Changing a minibinder against shikimate kinase

The surface this binder covers is a patchwork of helices and loops, with hydrophobic side chains lying among polar groups and exposed backbone. It belongs to shikimate kinase from Actinomycetaceae, and the binder is a 64-residue protein with three helices. Every structure and binding effect here comes from computation, not measurement.

The target: MTSTIILIGVSGAGKSDIARAIAAQSGLELHEFEESFENVMGEDDSQFLVRRGEAQYEEAALRVAMDLLDREGVITLAPGVACTQKVGEKLRVLRAEGALVVEVFADISTLMRRTGLNAPRSVALGPTRKIFTDMVAAYRADFAGLADLVIDTSLSKPEHVAARVLAFNG

The starting binder, our first lead: MDEDEEKFKKLMRKFAEDPDPEILQELARLAERRLEKADEEGDEEKTKIVSKEWKAVLKMLLRK

Backbone model:
């Protein structure tokens, strides 16, 4: 039985809270992408993206992700890097070796609320929501086939999702 | 030129220096307002410009 659980999903789906709950319930070590990025690169990942641009961010994110995937415990990955060919191939190898890969997602309204987007009803019919929805759909399409378990977190507390993940693995 | 455009650029520079989540939320509110306004006015050129701003903010919000 592997002691490695890897969470993928867009921000607002609950990756960080669920990862912490899994670690708390299982005793597994926690390895979060954002903290590892800052430790390896010396600056916040959002700051890095704004200051250095997308191409440099993608290269740095890949390096951080590959380092994380060599560890054991509960690992979270940023959604963009999880979609790369190299990470996808590594995840397939890790799954074949017994690691559990979990995608967490939520409905659009839940994701918008959890990321701090409280648009009025009129905006719900406009381009802001459409662009958000298209971006989420693109990430989710790219995640297809990567995970052993796919969980809708819209109506679930992190502790309950964590229990489901641990029960799935046995 | 545009007062909101200048504010957006200033906030982006501020965020690059200090990645405060509250600055990111200000960026999101401003980008959202600017995009909805450009769309309501039917300004296709401005809508293209501010759509890129909104996407940039969303990349920061969603990629975690």
């Amino acid at each position: 039985m592997t002691s490695t659980i890897i969470l993928i999903g867009v921000s607002g789906a609950g990756k960080s809270d669920i990862a912490r709950a899994i670690a708390a319930q299982s005793g597994l070590e926690l390895h979060e992408f954002e903290e590892s990025f800052e430790n390896v690169m010396g600056e916040d990942d959002s700051q890095f993206l704004v200051r250095r641009g997308e191409a440099q961010y993608e290269e740095a994110a890949l390096r951080v992700a590959m380092d994380l995937l060599d560890r054991e415990g509960v690992i979270t990955l940023a959604p963009g890097v999880a979609c790369t060919q190299k990470v996808g191939e590594k995840l397939r190898v890790l799954r074949a070796e017994g690691a559990l890969v979990v995608e967490v997602f939520a409905d659009i309204s839940t994701l918008m609320r959890r990321t701090g987007l409280n648009a009025p009803r009129s905006v719900a019919l406009g381009p802001t929501r459409k662009i958000f929805t298209d971006m989420v759909a693109a990430y989710r399409a790219d995640f297809a086939g990567l995970a052993d378990l796919v969980i809708d977190t819209s109506l679930s507390k992190p502790e309950h999702v964590a229990a489901r993940v641990l029960a799935f693995n046995g | 030129m545009d007062e909101d455009e200048e504010k957006f650029k200033k906030l982006m520079r501020k965020f690059a220096e200090d990645p405060d989540p509250e600055i990111l939320q200000e960026l999101a509110r401003l980008a959202e307002r600017r995009l909805e306004k450009a769309d309501e006015e039917g300004d296709e050129e401005k809508t293209k410009i501010v759509s890129k701003e909104w996407k940039a903010v969303l990349k920061m919000l969603l990629r975690k």

Binder E32 rests on target T128, while binder L61 touches target L117 and hydrogen-bonds through its backbone to target S11. Is binding diminished in a candidate with E32F and L61Y? Yes, greatly, by prediction. No reliable pose emerges, so contacts cannot tell us why.

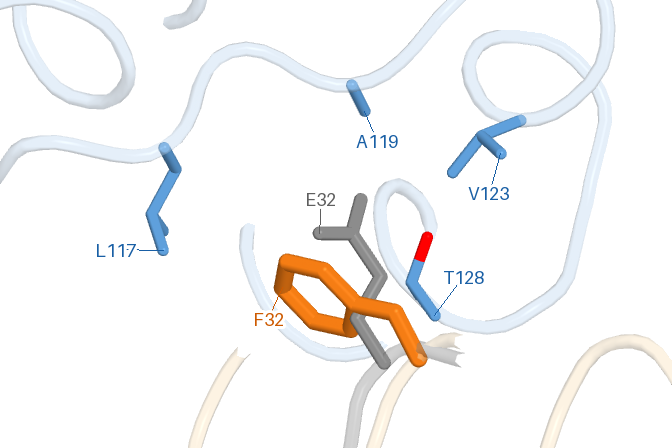
E32F overlaid on the earlier pose near target L117, V123 and T128, with the old side chain gray, the new one orange and target residues blue. Each close-up shows one of several predicted models, with close polar atoms joined by dashes; the text counts only contacts that most of the models share.

Binder L62 sits against target F132, M135, V136 and Y139, and bonds backbone to backbone with target S11. If you tried L62Y, what would you anticipate? A steep predicted decline. The binder cannot be placed with confidence; this hydrophobic patch probably has trouble accepting a larger ring tipped with a hydroxyl.

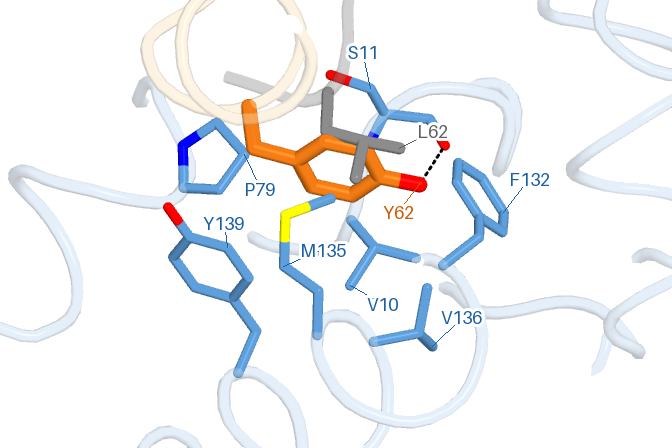
L62Y beside target S11, F132, M135, V136 and Y139.

Binder P19 touches target D44 and Q47; binder Q25 hydrogen-bonds to the target's T115 backbone and touches its G116. Suppose P19A and Q25V were present: would this be a poorer binder? Yes, a far poorer one, as modelled. Alanine keeps proline's contacts, but valine loses the hydrogen bond, which may contribute.

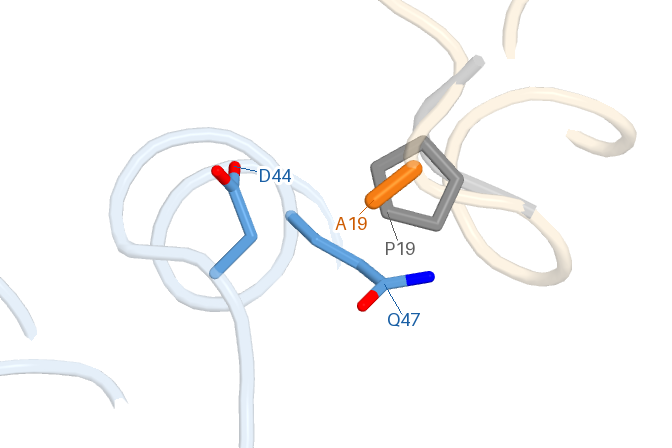
P19A beside target D44 and Q47.

Binder A16 touches target V50 and bonds through its backbone to target Q47. Binder E36 lies against target V123, P127 and T128, hydrogen-bonding to the last. Is predicted binding worse or better with A16L and E36L? Worse. Binder L16 adds a backbone bond to target R51, but L36 cannot keep the glutamate's bonds, a plausible cost.

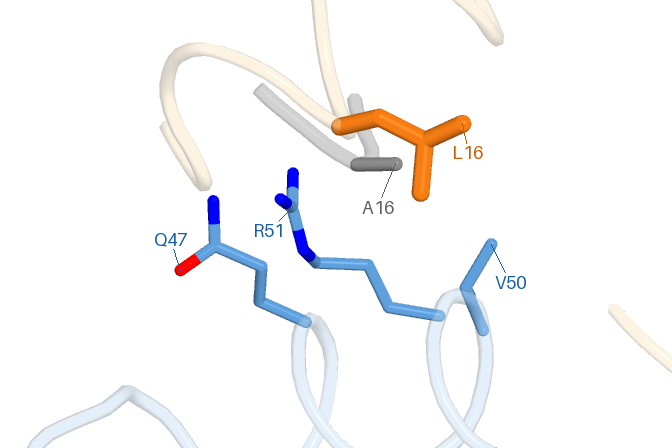
A16L beside target Q47, V50 and R51.

In the binder's tail, R63 leans on target Y57. Relative to the current lead, would R63N be expected to raise or lower binding? Raise it, most likely. Asparagine hydrogen-bonds to the target's Y57 and G80 backbone and touches its P79, so a short amide seems to suit this spot. This candidate becomes the lead.

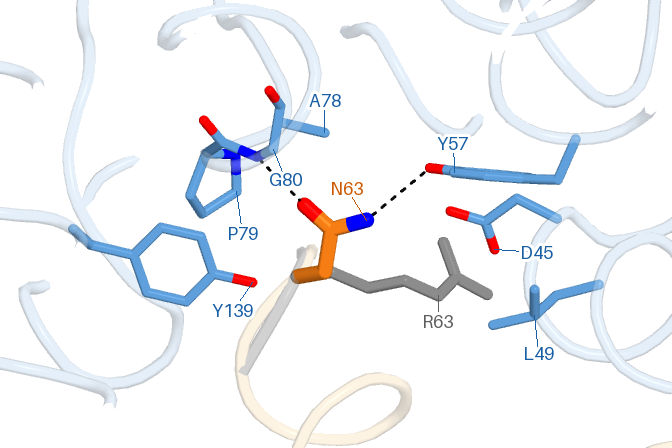
R63N beside target Y57, P79 and G80.

Binder W54 lies across target L117, T128 and I131 and bonds to the T128 backbone; binder L61 also touches L117. How would W54E and L61S alter engagement? They are predicted to weaken it. The new glutamate reaches only target T128, and serine keeps just the backbone bond to target S11. Lost hydrophobic cover is a likely cause.

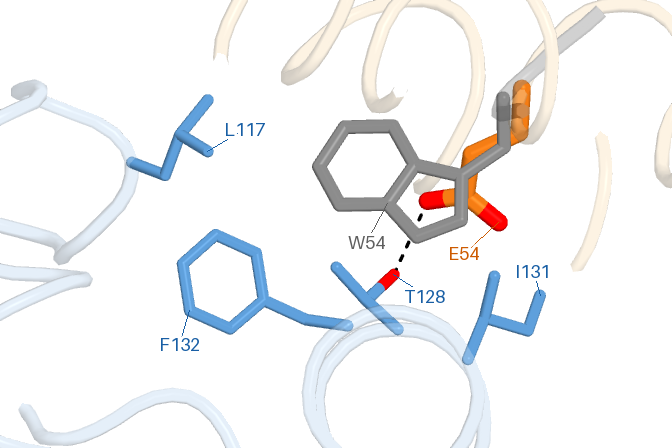
W54E beside target L117, T128 and I131.

Take that tryptophan again, along with binder M60, which touches target S46 and V50. Is binding diminished with W54L and M60W? Yes, the prediction has it diminished. Binder W60 meets target L49 and V50, while binder L54 retains only target I131. Leucine may lack the reach and hydrogen bond needed here, though either change could be responsible.

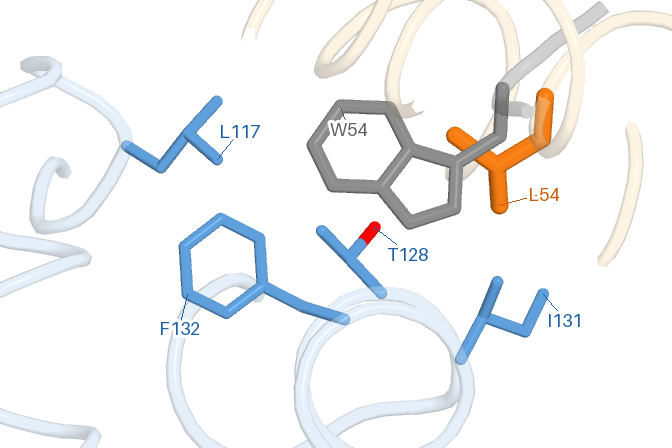
W54L beside target L117, T128 and I131.

On the binder's first helix, M12 and F15 both touch target V50, and F15 also meets target S46. What would you anticipate from M12K with F15N? Essentially no change in computed binding, so the lead stays. Neither new residue holds a lasting contact, but the binder shifts, and fresh contacts from its second helix to target G116, L117 and A119 may compensate.

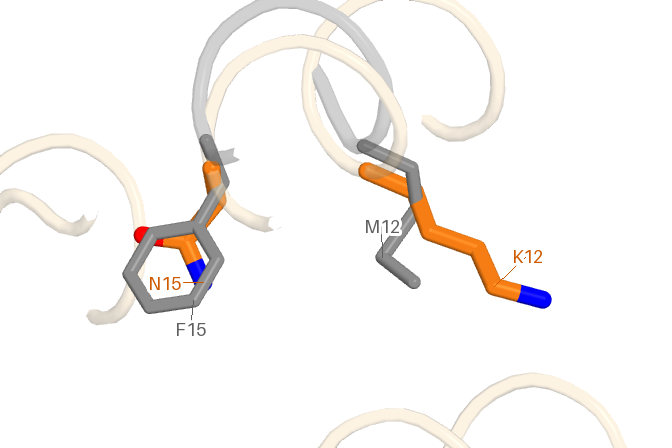
M12K and F15N, with the old binder overlaid on the new pose and no target residue near enough to draw.

Binder K64 touches target E34 and bonds through its backbone to target K15; binder L61 meets target S11 and L117. Would L61F and K64I make a poorer binder? Yes, much poorer, by prediction. Both new residues merely graze the target, and binder M12 and F15 leave target V50. The changes seem to unseat the binder, though their effects cannot be separated.

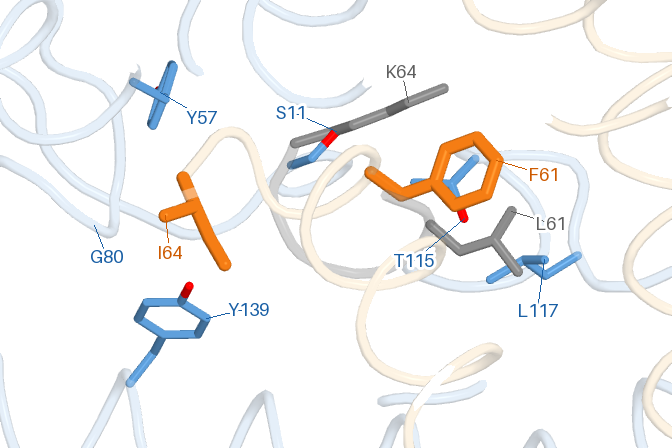
L61F and K64I near target S11, Y57 and T115, with the old binder overlaid on the new pose.

Return to binder Q25, bonded to the backbone of target T115. Is modelled binding worse or better with Q25L alone? Worse. Leucine settles against target G116 and L117, but that bond disappears, as do those from binder E36 to target T128. As with valine, hydrophobic contact seems a poor substitute for the amide.

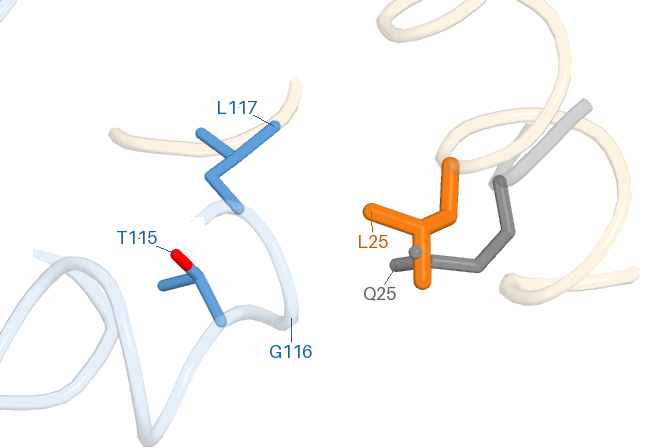
Q25L beside target T115, G116 and L117.

Binder E36 touches target P127 and bonds to both backbone and side chain of target T128. Would E36F be expected to raise or lower binding? Lower it, most likely. The ring touches only target V123. Together with the earlier leucine at this position, that suggests the hydrogen bonds matter.

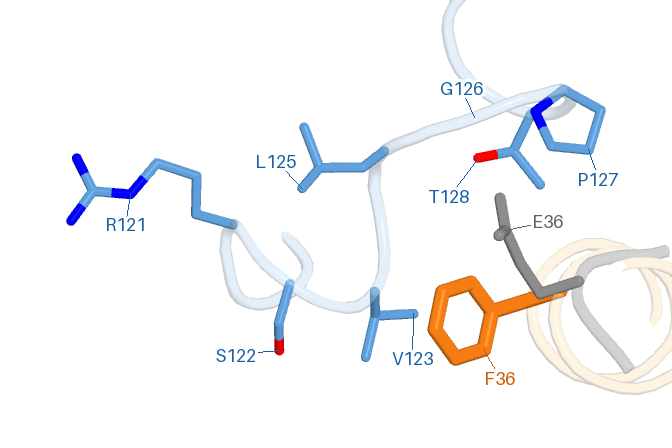
E36F beside target V123, P127 and T128.

In the current lead, binder A16 touches target V50 and R51 and bonds to target Q47, while binder E32 bonds to target N118 and touches target T128. How would A16G and E32Q alter engagement? They strengthen it, as modelled, and both are carried forward. Glycine's backbone bonds to target Q47 and R51; glutamine keeps only target T128. A closer approach or the removal of a charge might help, but the contacts do not settle it.

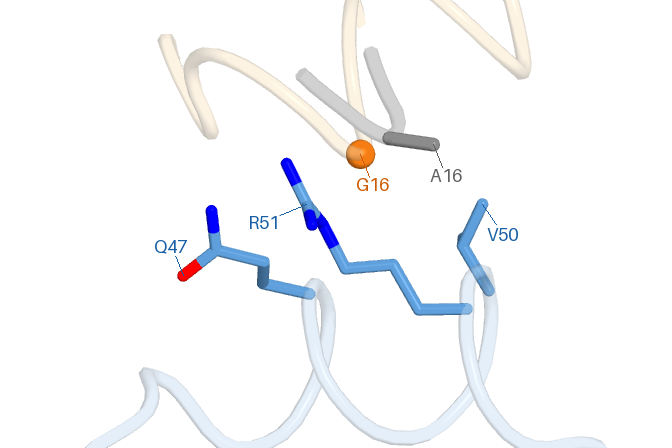
A16G beside target Q47, V50 and R51.

Binder K55 lies along target I131 and M135. Is binding diminished with K55V? No, predicted binding is about the same, and the lead keeps its lysine. Valine still touches target M135, suggesting that the charge contributes little.

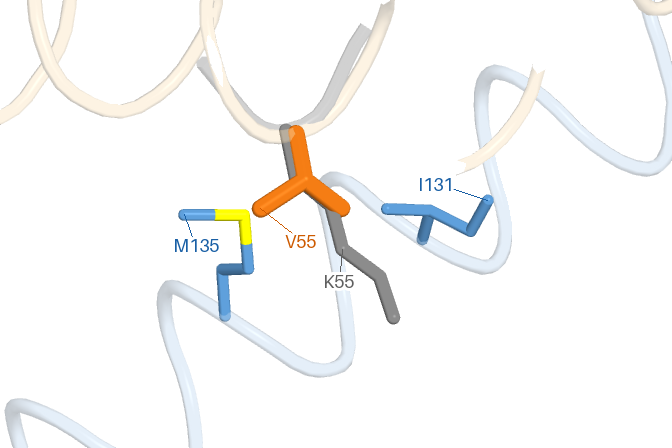
K55V beside target I131 and M135.

Binder N63 bonds to target Y57 and G80. If you tried N63S, what would you anticipate? A predicted decline. Serine only brushes the target, and is probably too short to make the amide's bonds.

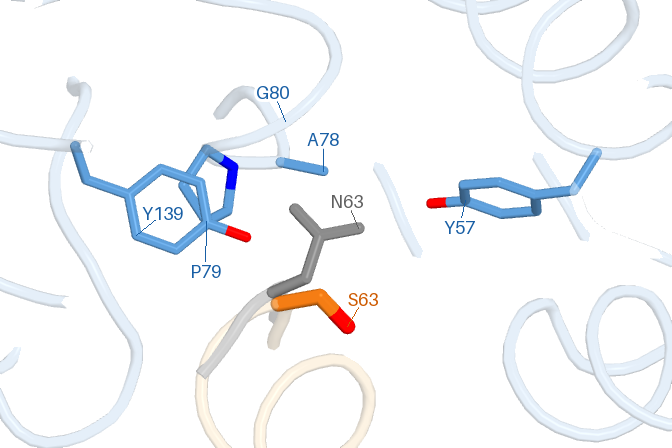
N63S beside target Y57, P79 and G80.

Binder P19 still touches target D44 and Q47, and binder M60 meets target S46 and V50. Suppose we make P19G and M60V: is the binder poorer? No, it is predicted to be better, and takes the lead. Both smaller residues make only glancing contact, while binder M12 regains target V50. Less bulk may let the helices settle, but the contacts offer no firm explanation.

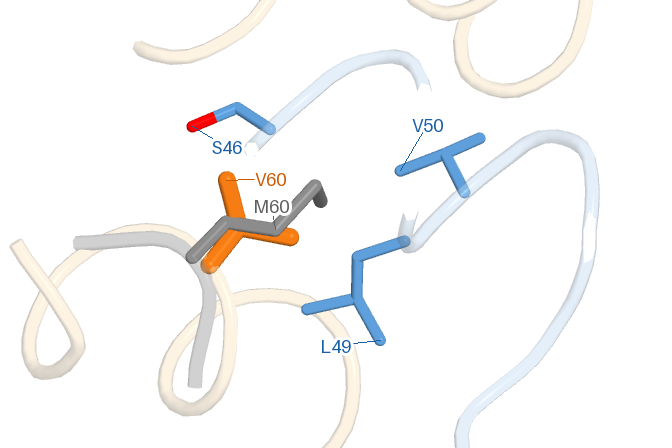
M60V beside target S46, L49 and V50.

Binder F15 rests on target S46 and V50, and binder G16 bonds through its backbone to target Q47. Is computed binding worse or better with F15N and G16M? Worse. Asparagine's backbone bonds to target Q47, and methionine reaches target V50 and R51, while binder M12 loses V50. Crowding by methionine is plausible, since F15N was tolerated earlier, though with a different partner and pose.

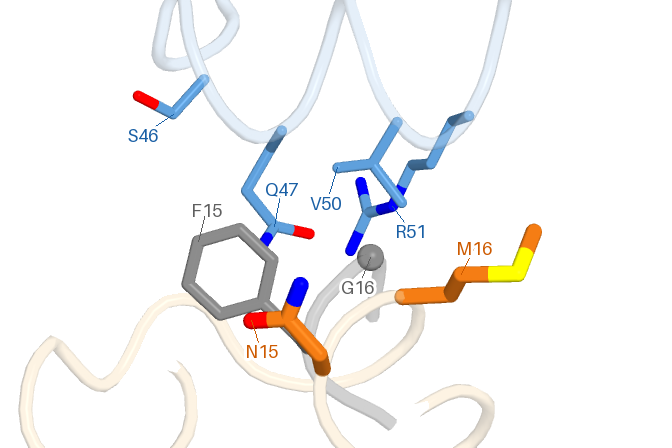
F15N and G16M beside target S46, Q47, V50 and R51.

The best design therefore carries A16G, P19G, E32Q, M60V and R63N. It is predicted to bind far better than the start, with a confidently modelled interface.

Its sequence: MDEDEEKFKKLMRKFGEDGDPEILQELARLAQRRLEKADEEGDEEKTKIVSKEWKAVLKVLLNK

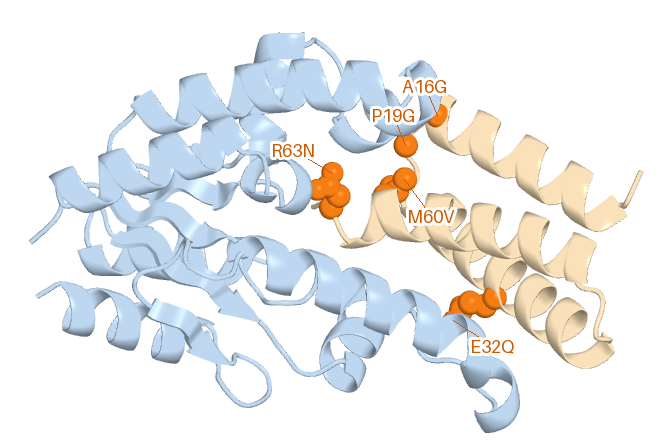
The final complex, with the target pale blue, the binder pale orange and side chains that differ from the start as orange spheres.

So what does this target want? The predictions favor hydrophobic side chains on the binder's third helix, W54, L58, L61 and L62, covering target L117, I131, F132, M135 and V136, although L58 was never varied and W54 and L61 changed only in pairs. Around them, they favor polar groups with the reach to hydrogen-bond: binder Q25 to target T115, binder E36 to target T128, and binder N63 to target Y57 and G80.

Facing the target's stretch from S46 to R51, they favor small residues at binder positions 16, 19 and 60. Those gains came in pairs, one including glutamine at binder position 32, so no single change earns the credit. Binder position 55 tolerates valine. The predictions argue against tyrosine at binder position 62, hydrophobic replacements at 25 or 36, serine at 63 and, less certainly, aromatic rings at 61 or giving up the tryptophan at 54.